# A minibinder for NADH-dependent phenylglyoxylate dehydrogenase subunit gamma

Target, from Synergistota (possibly a single domain of the protein): MNTKQTSIRFCGFGGQGIILSSVILGEAAVTKEGIYAAQSQSYGSEARGGQCQSEVVLSKNPIGTPTNEQNDILVAMFQAAYMSHKHELKKGGVLFVDSGLVPDLGDVDPSVTVWKVPATETAIRLGSKMAGNMVMLGFIQEKTGLVSRDSLLAAIRESVKEKYVEMNTAAFEEGIRMAKEDTGA

Starting binder, 68 residues: PKYSDVSAALEHYDLLTYFFPGARIELWKNDDGNIDVEYSDAYVRRVWTVRAGETLRIPVGDEIFEVS

The two are predicted to dock like this:
């Protein structure tokens, strides 16, 4: 199948920066890469057990509705969110999970590429548990090349408060470093 | 570009966002069940309501954002 667009679903628990990661990706795409981006989101709420999710669609062509039943990439930052959304990943797709917060993948279609990333644990070691989303985003950038490293760095700087830029940038760069070391090359 | 079918998407999502350089268009279902549409950039924010059968056109840079 000739894919004209790429769809990425982020899912997790409220407060893990799921929405922020998707917004940063969308901003990077339109600002520096000259491609179209659209996003859909569901806020964490009591009715949803605190789970939140966001889908980002990137395309060289205008995007109709940024909602897909199946996604090319699934990013799960929490076990319950993984269980809720694992069926929405296309066969042959790519799965990224926070290895510490998503310990049980169950049966995974063998065509799916799986990356287990200790993103939250790494963020804690860097000094901020809240930067786990940026570690994961850096890992994803290196493995996928959806947008450039510099485009994401610029979007991070524009999207977080100045006092948090250094930590979020460091977390993002550490994610890139981890992905380069975990190549299986 | 024409952006349709957003009402169906908002049955499952709380918010849709279309990104543009320096601007965003955001859409959500309001308390009356119609679609609210917000344009925002560094200088302005504007909100419209789109009822069934209506079409809204918003210039964004060199493009027209259209929803109905």
């Amino acid at each position: 199948m000739n894919t004209k667009q790429t769809s990425i679903r982020f899912c997790g628990f409220g407060g893990q920066g799921i929405i922020l990661s998707s917004v940063i990706l969308g901003e990077a795409a339109v600002t520096k890469e000259g491609i179209y981006a659209a996003q859909s989101q569901s806020y964490g709420s009591e009715a949803r057990g605190g789970q939140c999710q966001s889908e980002v669609v990137l395309s060289k062509n205008p995007i109709g509705t940024p909602t897909n039943e199946q996604n090319d990439i699934l990013v799960a930052m929490f076990q319950a969110a993984y269980m809720s959304h694992k069926h929405e990943l296309k066969k042959g797709g790519v799965l990224f999970v926070d290895s510490g917060l998503v310990p049980d993948l169950g049966d995974v279609d063998p065509s799916v590429t799986v990356w287990k990333v200790p993103a939250t644990e790494t963020a804690i070691r860097l000094g901020s548990k809240m930067a786990g989303n940026m570690v994961m985003l850096g890992f994803i950038q290196e493995k996928t090349g959806l947008v450039s490293r510099d485009s994401l760095l610029a979007a991070i700087r524009e999207s977080v408060k100045e006092k948090y830029v250094e930590m979020n940038t460091a977390a993002f760069e550490e994610g890139i470093r981890m992905a380069k070391e975990d190549t299986g090359a | 570009p024409k952006y349709s079918d957003v009402s169906a998407a908002l049955e499952h999502y709380d918010l849709l966002t279309y990104f543009f350089p320096g601007a965003r268009i955001e859409l959500w279902k309001n308390d009356d069940g119609n679609i609210d549409v917000e344009y925002s950039d560094a200088y302005v924010r504007r909100v419209w309501t789109v009822r069934a059968g209506e079409t809204l056109r918003i210039p964004v840079g060199d493009e027209i954002f259209e929803v109905s």

The site centered on a target strand running from Tyr36 to Ser42. Around it lay a helix bearing Val23, Gly26, Glu27 and Val30, loops carrying Tyr43, Arg48 and Ile63 through Thr67, and neighboring strands with Arg9, Gln53 and Glu55. The binder's first strand paired with the central target strand, with Asp14, Leu15, Thr17 and Phe19 making backbone hydrogen bonds to it.

All structures were computed, and each outcome was inferred from how a structure predictor rated the interface, not from measurement.

## The pairing strand and the helix before it

Step 1 was Y18D. Binder Tyr18 had rested against target Ala38, Gly64 and Pro66 and hydrogen-bonded to the Gly64 backbone. The variant came out far behind the starting design in the prediction, with no reliable placement on the target. A short, charged aspartate probably could neither cover this largely nonpolar patch nor reach the backbone as tyrosine had.

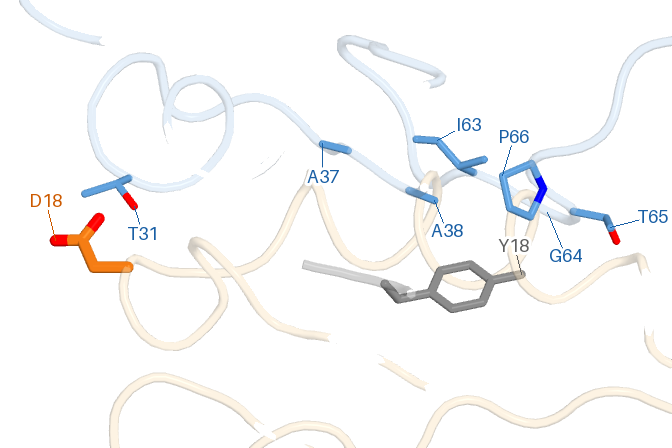
Y18D laid onto the earlier pose near target Ala38, Gly64 and Pro66, with the old side chain gray, the new one orange and target residues blue. Here and below, any dashes link polar atoms that lie close in one sampled model; the description keeps to bonds found in a majority of the models.

Step 2 combined L15Q+L16R. On the binder, Leu15 had lain against target Gln41 and Leu16 against target Ser40. The calculation showed no real preference, and the starting design remained the best design so far. Gln15 kept the Gln41 contacts and hydrogen-bonded to target Tyr43, while Arg16 bonded to Ser40 and touched target Pro66. Both positions seemed open enough to take long polar side chains.

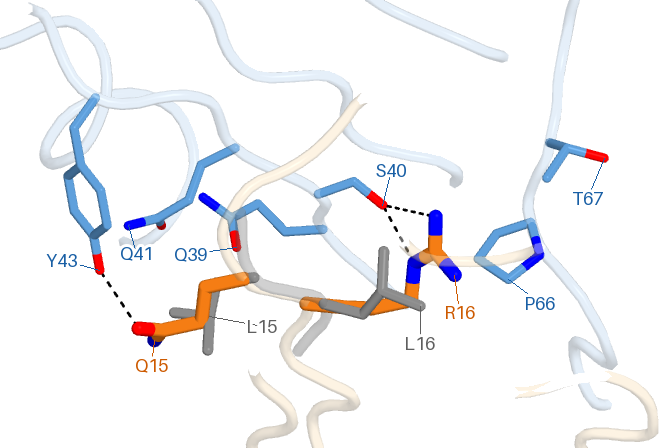
L15Q+L16R beside target Ser40, Gln41, Tyr43 and Pro66.

Step 3 paired A9P+L16F. Ala9, in the binder's helix, had only grazed target Thr65 and Thr67, and Leu16 had touched target Ser40. The pair was about level by the score and was not kept. Pro9 met Thr65, and Phe16 spread over Ser40 and the target's Thr65–Thr67 stretch. Binder Tyr13 lost its hydrogen bond to target Arg9, so gains and losses may have canceled.

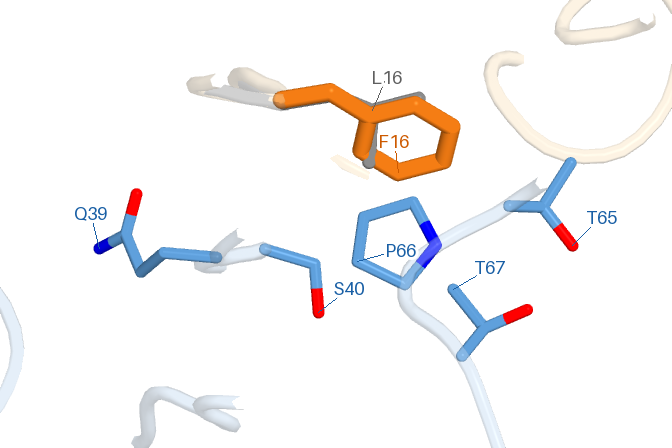
L16F beside target Ser40, Thr65, Pro66 and Thr67.

Step 4 was F19Y. Binder Phe19 had sat between the target's helix (Val23, Gly26, Glu27, Val30) and strand (Ala37, Ala38, Gln39). The result was a predicted loss. Tyr19 retained the backbone bond to Ala37 but no longer touched Val23 or Ala38. The added hydroxyl may have shifted the bulky ring out of its seat.

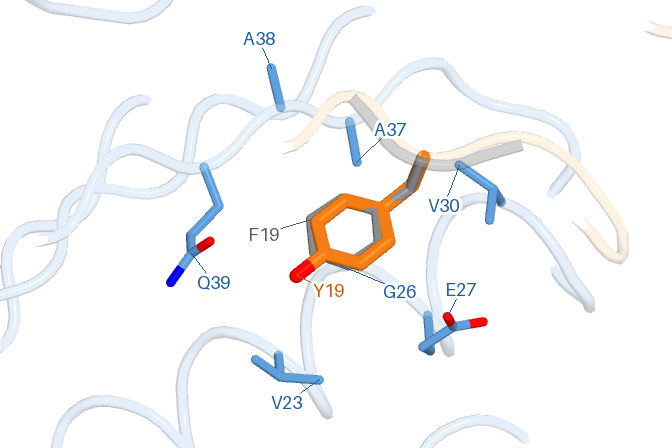
F19Y among target Val23, Gly26, Glu27, Val30 and Ala37 through Gln39.

Step 5 tested D14N. Binder Asp14 had formed a salt bridge with target Arg48, lain against Ser42 and Tyr43, and hydrogen-bonded to the backbones of Gln41 and Tyr43. The calculation strongly disfavored the replacement. Asn14 preserved those hydrogen bonds but lost the salt bridge and the packing against Tyr43. Since asparagine is nearly the same size as aspartate, the missing negative charge was the likeliest cause.

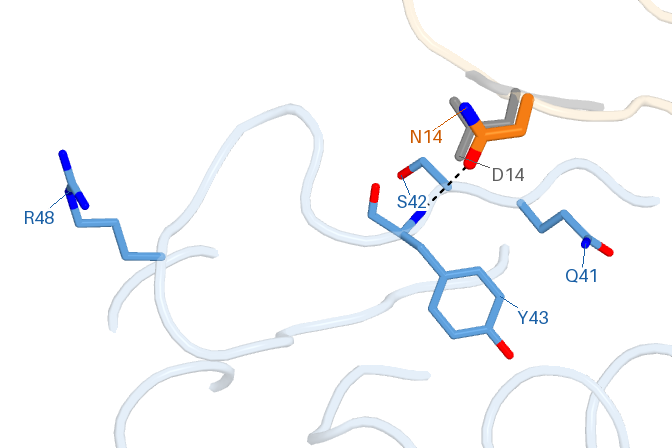
D14N beside target Gln41, Ser42, Tyr43 and Arg48.

Step 6 was L15I, at a binder residue that had both packed against target Gln41 and paired with its backbone. The prediction was essentially unchanged, and leucine stayed. Ile15 reproduced both interactions, as might be expected of a similar side chain well suited to strands.

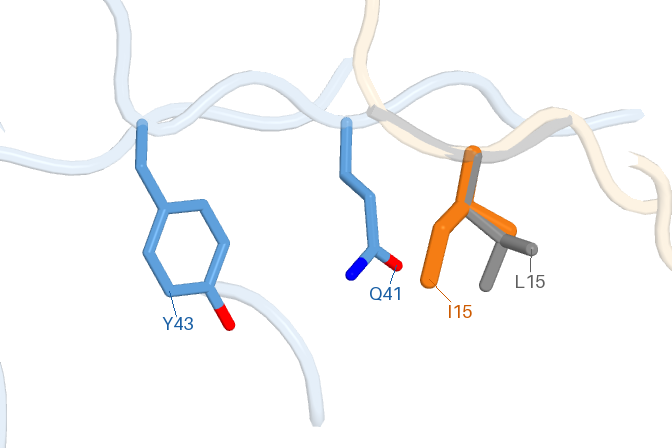
L15I next to target Gln41 and Tyr43.

Step 7, L15S, put a small polar residue where the same leucine had leaned on target Gln41. This too was a tie by the score and was set aside. Ser15 held the backbone pairing and traded packing for another hydrogen bond to Gln41. Position 15 apparently contributed more through its backbone than its side chain.

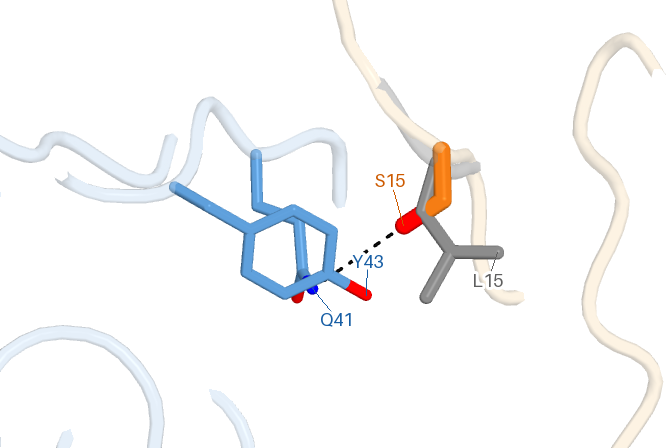
L15S next to target Gln41 and Tyr43.

Step 8 joined L15I+F19D, replacing the binder's leucine at target Gln41 and its phenylalanine between the target's helix and strand. The variant came out roughly even and was not adopted. Ile15 now touched target Tyr43. Asp19 kept the backbone bond to target Ala37, still met Gly26 and Val30, and hydrogen-bonded to Gln39. That bond may have offset the lost ring, although the contacts did not fully explain why aspartate was tolerated here when tyrosine had not been.

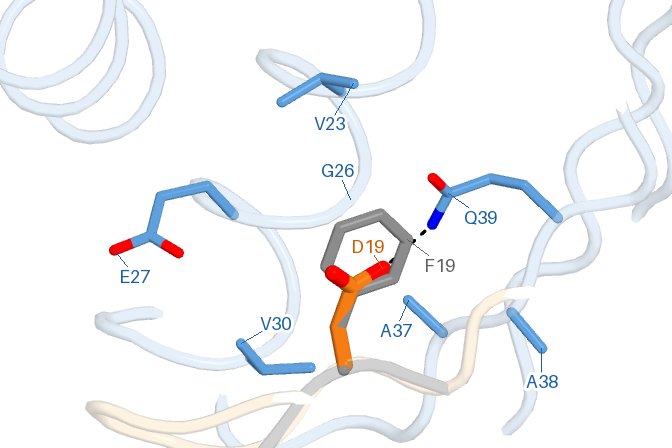
F19D among target Gly26, Val30, Ala37 and Gln39.

## The surrounding strands and the Arg48 contact

Step 9 was I64T, in the binder's sixth strand, where Ile64 had made no consistent contact with the target. Neither version was favored by the calculation, so isoleucine remained. Thr64 also stayed clear of the target, which probably explained the indifference.

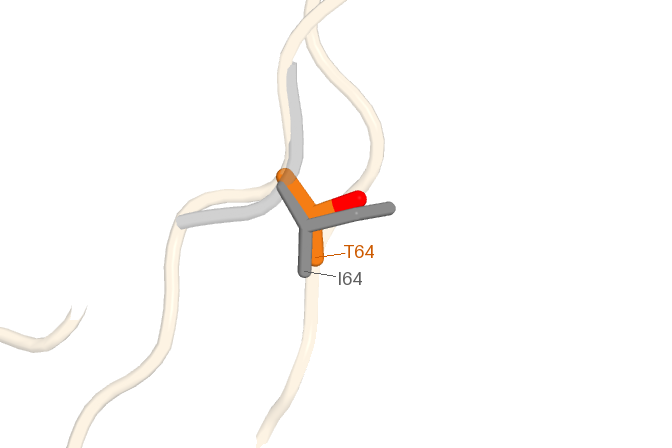
I64T, with no target residue near enough to be drawn.

Step 10, D14L, replaced the binder aspartate that had bridged to target Arg48 and bonded to the Tyr43 backbone. A large predicted loss followed, and the binder could not be placed with confidence. Leucine offers neither charge nor side-chain hydrogen bonds. Together with D14N, this suggested that the site called for a carboxylate.

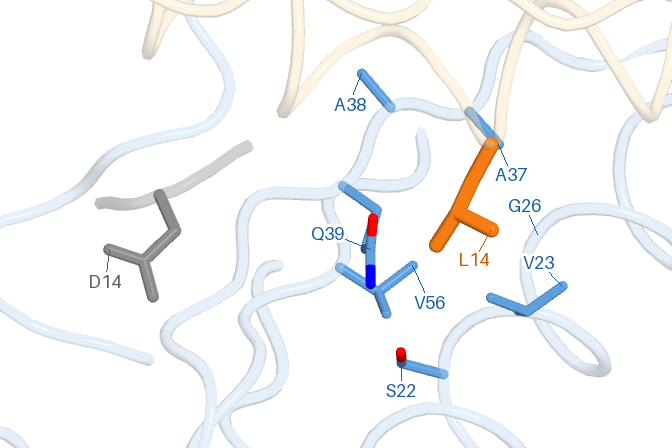
D14L laid onto the earlier pose, with target Ser22, Val23, Gly26, Ala37 through Gln39 and Val56 drawn.

Step 11 was E26K, a charge reversal in the binder's second strand, where Glu26 had no lasting target contact. The variant was superior by the score and became the best design so far. Lys26 did not touch the target either, though binder Leu16 gained contact with target Pro66. The contacts gave no clear explanation; longer-range electrostatics or an effect on the binder's own sheet were possibilities.

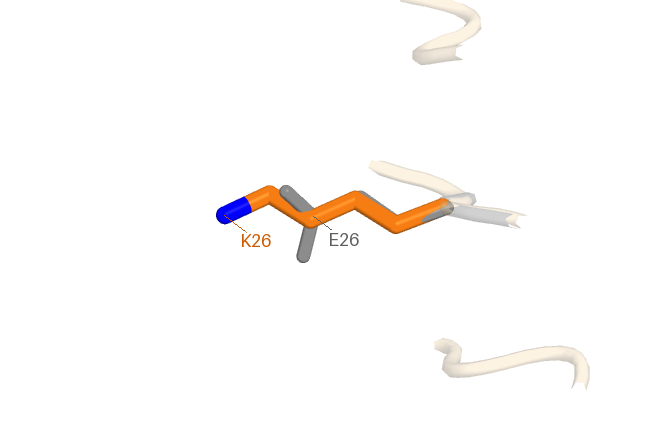
E26K, with no target residue close enough to show.

## The loop before the strand, and the Tyr36 end

Step 12 added Y13G+L16H to the Lys26 design. Binder Tyr13 had hydrogen-bonded to target Arg9 and lain against Ser40, Gln41 and Thr67, while binder Leu16 had touched Ser40 and Pro66. The prediction barely moved, and the pair was dropped. Gly13 made a backbone bond with target Tyr43, and His16 extended to Thr67. Binder His12 and Asp14 lost their backbone bonds to target Ser42 and Gln41, respectively. The loop appeared to have rearranged, perhaps compensating for the missing ring.

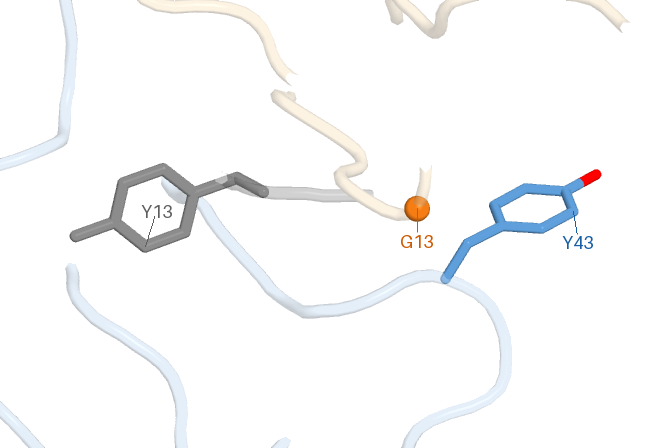
Y13G near target Tyr43, with the old binder laid onto the new pose.

Step 13 was E63F, at a binder glutamate that had rested on target Tyr36. It scored on a par with the best design so far and was not retained. Phe63 touched the same tyrosine and nothing else, so an aromatic partner seemed to add little at this edge.

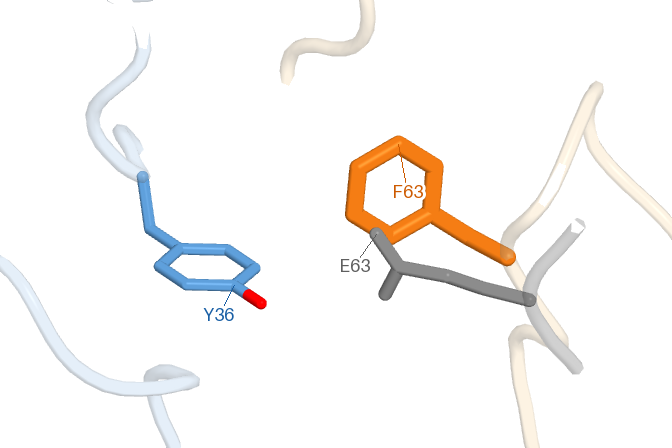
E63F against target Tyr36.

Step 14 combined F19L+E63Y. Binder Phe19 had contacted target Val23, Gly26, Val30 and Ala37 through Gln39, and binder Glu63 had contacted Tyr36. The pair was far inferior by the score and yielded no dependable pose. Because position 63 had accepted phenylalanine, suspicion fell on Leu19, which lacks both the flat ring and aspartate's capacity to hydrogen-bond. Neither replacement was tested alone, however.

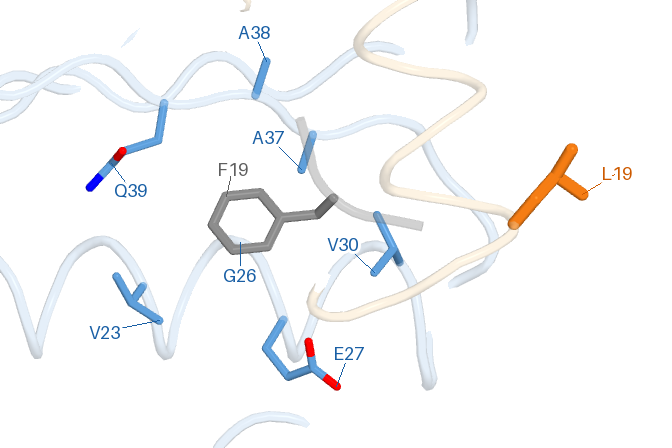
F19L laid onto the earlier pose near target Val23, Gly26, Val30 and Ala37 through Gln39.

Step 15 was L16K+Y18S. Binder Leu16 had touched target Ser40 and Pro66, and binder Tyr18 had covered Ala38, Gly64 and Pro66 while bonding to the Gly64 backbone. This variant fell far behind in the prediction, and its placement was uncertain. Variants with arginine, phenylalanine or histidine at 16 had held level, whereas Y18D alone had been very costly. Losing the tyrosine was therefore the more probable cause, though it was not isolated here.

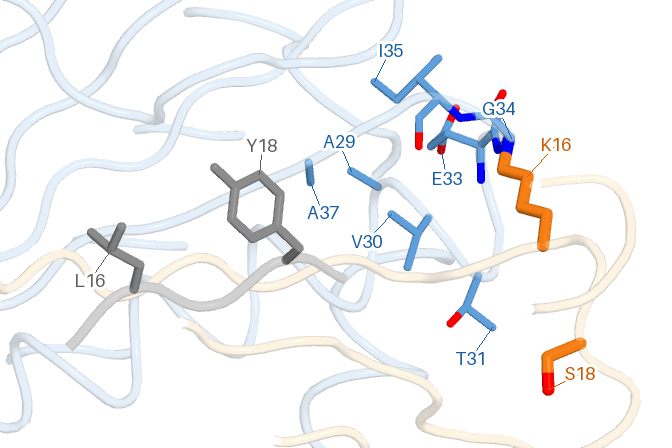
L16K+Y18S laid onto the earlier pose, with target Ala29 through Thr31, Glu33 through Ile35 and Ala37 drawn.

## The binder's periphery

Step 16 was R46K, in the binder's fourth strand, where Arg46 had not steadily engaged the target. The calculation found little difference, and arginine was retained. Lys46 kept the positive charge and likewise stood apart from the interface, presumably leaving it undisturbed.

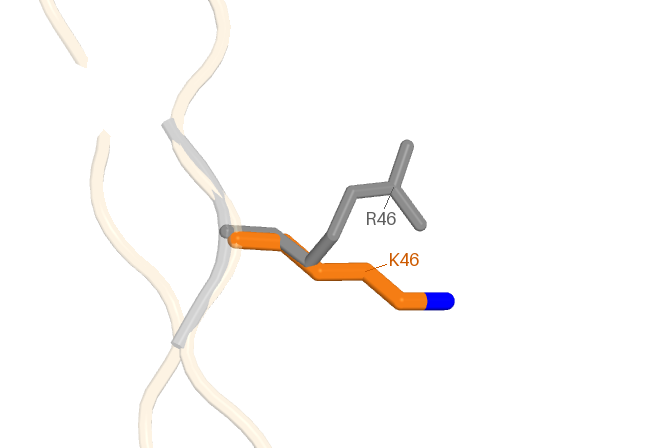
R46K, with no target residue within drawing range.

Step 17 brought together P1E+S7I. The binder's N-terminal Pro1 had touched target Pro62, while Ser7 in its helix had no regular target contact. The pair produced a predicted gain over the Lys26 design and was kept. Glu1 lay against target Gly64, and Ile7 remained off the interface. Binder Tyr13 gained packing against target Gln53 and Glu55, while binder Tyr3 and Leu16 lost contact with target Gly64 and Pro66, respectively. A repositioned helix and loop might have accounted for the gain, but neither replacement could be credited separately.

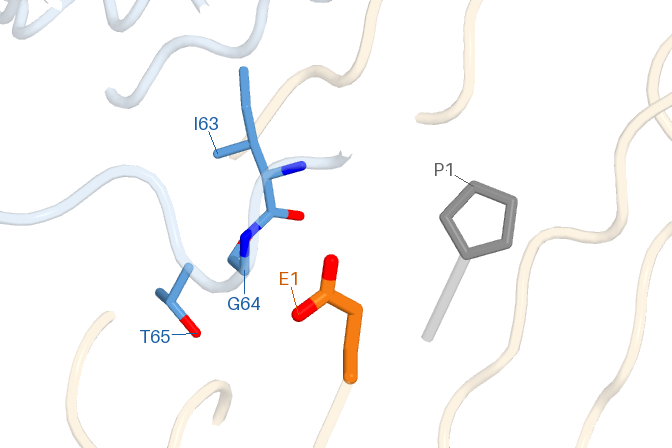
P1E near target Ile63, Gly64 and Thr65, with the old binder laid onto the new pose.

## The resulting complex

The best design overall carried P1E+S7I+E26K. It was superior to the starting design by the score, and its interface was predicted with confidence.

Final binder: EKYSDVIAALEHYDLLTYFFPGARIKLWKNDDGNIDVEYSDAYVRRVWTVRAGETLRIPVGDEIFEVS

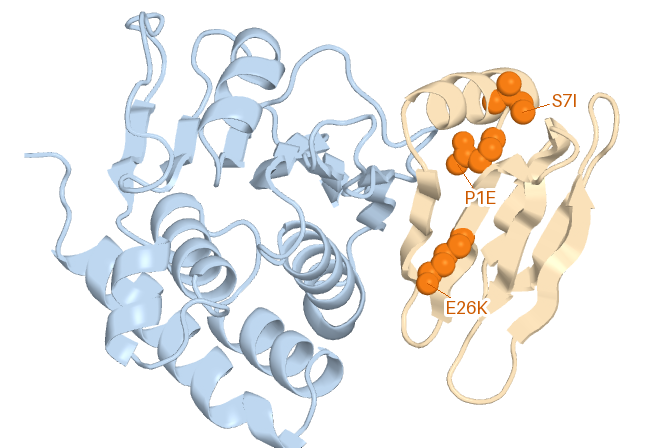
The whole final complex, with the target pale blue, the binder pale orange and the side chains that differ from the start as orange spheres.

## What the target asks of a binder

The predictions favored a binder strand paired with the target backbone at Ala37, Gln39 and Gln41, and held by a few particular side chains. At binder position 14 they favored aspartate, facing target Arg48; both neutral replacements were heavily penalized. At 18 they favored tyrosine, covering target Ala38 and Pro66 and reaching the Gly64 backbone, and argued against short polar residues. At 19, phenylalanine was the best-supported choice for the space between the target's helix and strand. Tyrosine was disfavored there and leucine was suspect, yet aspartate held level alongside L15I, so the preference was not simply for a hydrophobic group.

Binder positions 15, 16 and 63 accepted varied side chains, and even Tyr13 could be given up in one combination, so more contact at these places did not by itself bring a predicted gain. Binder Thr17, Pro21 and Arg24 met target Gln39, Val30 and Glu27, respectively, but were never varied. The calculation favored leaving the strand's anchors intact and adjusting the periphery, with lysine at 26 and the combination of glutamate at 1 and isoleucine at 7.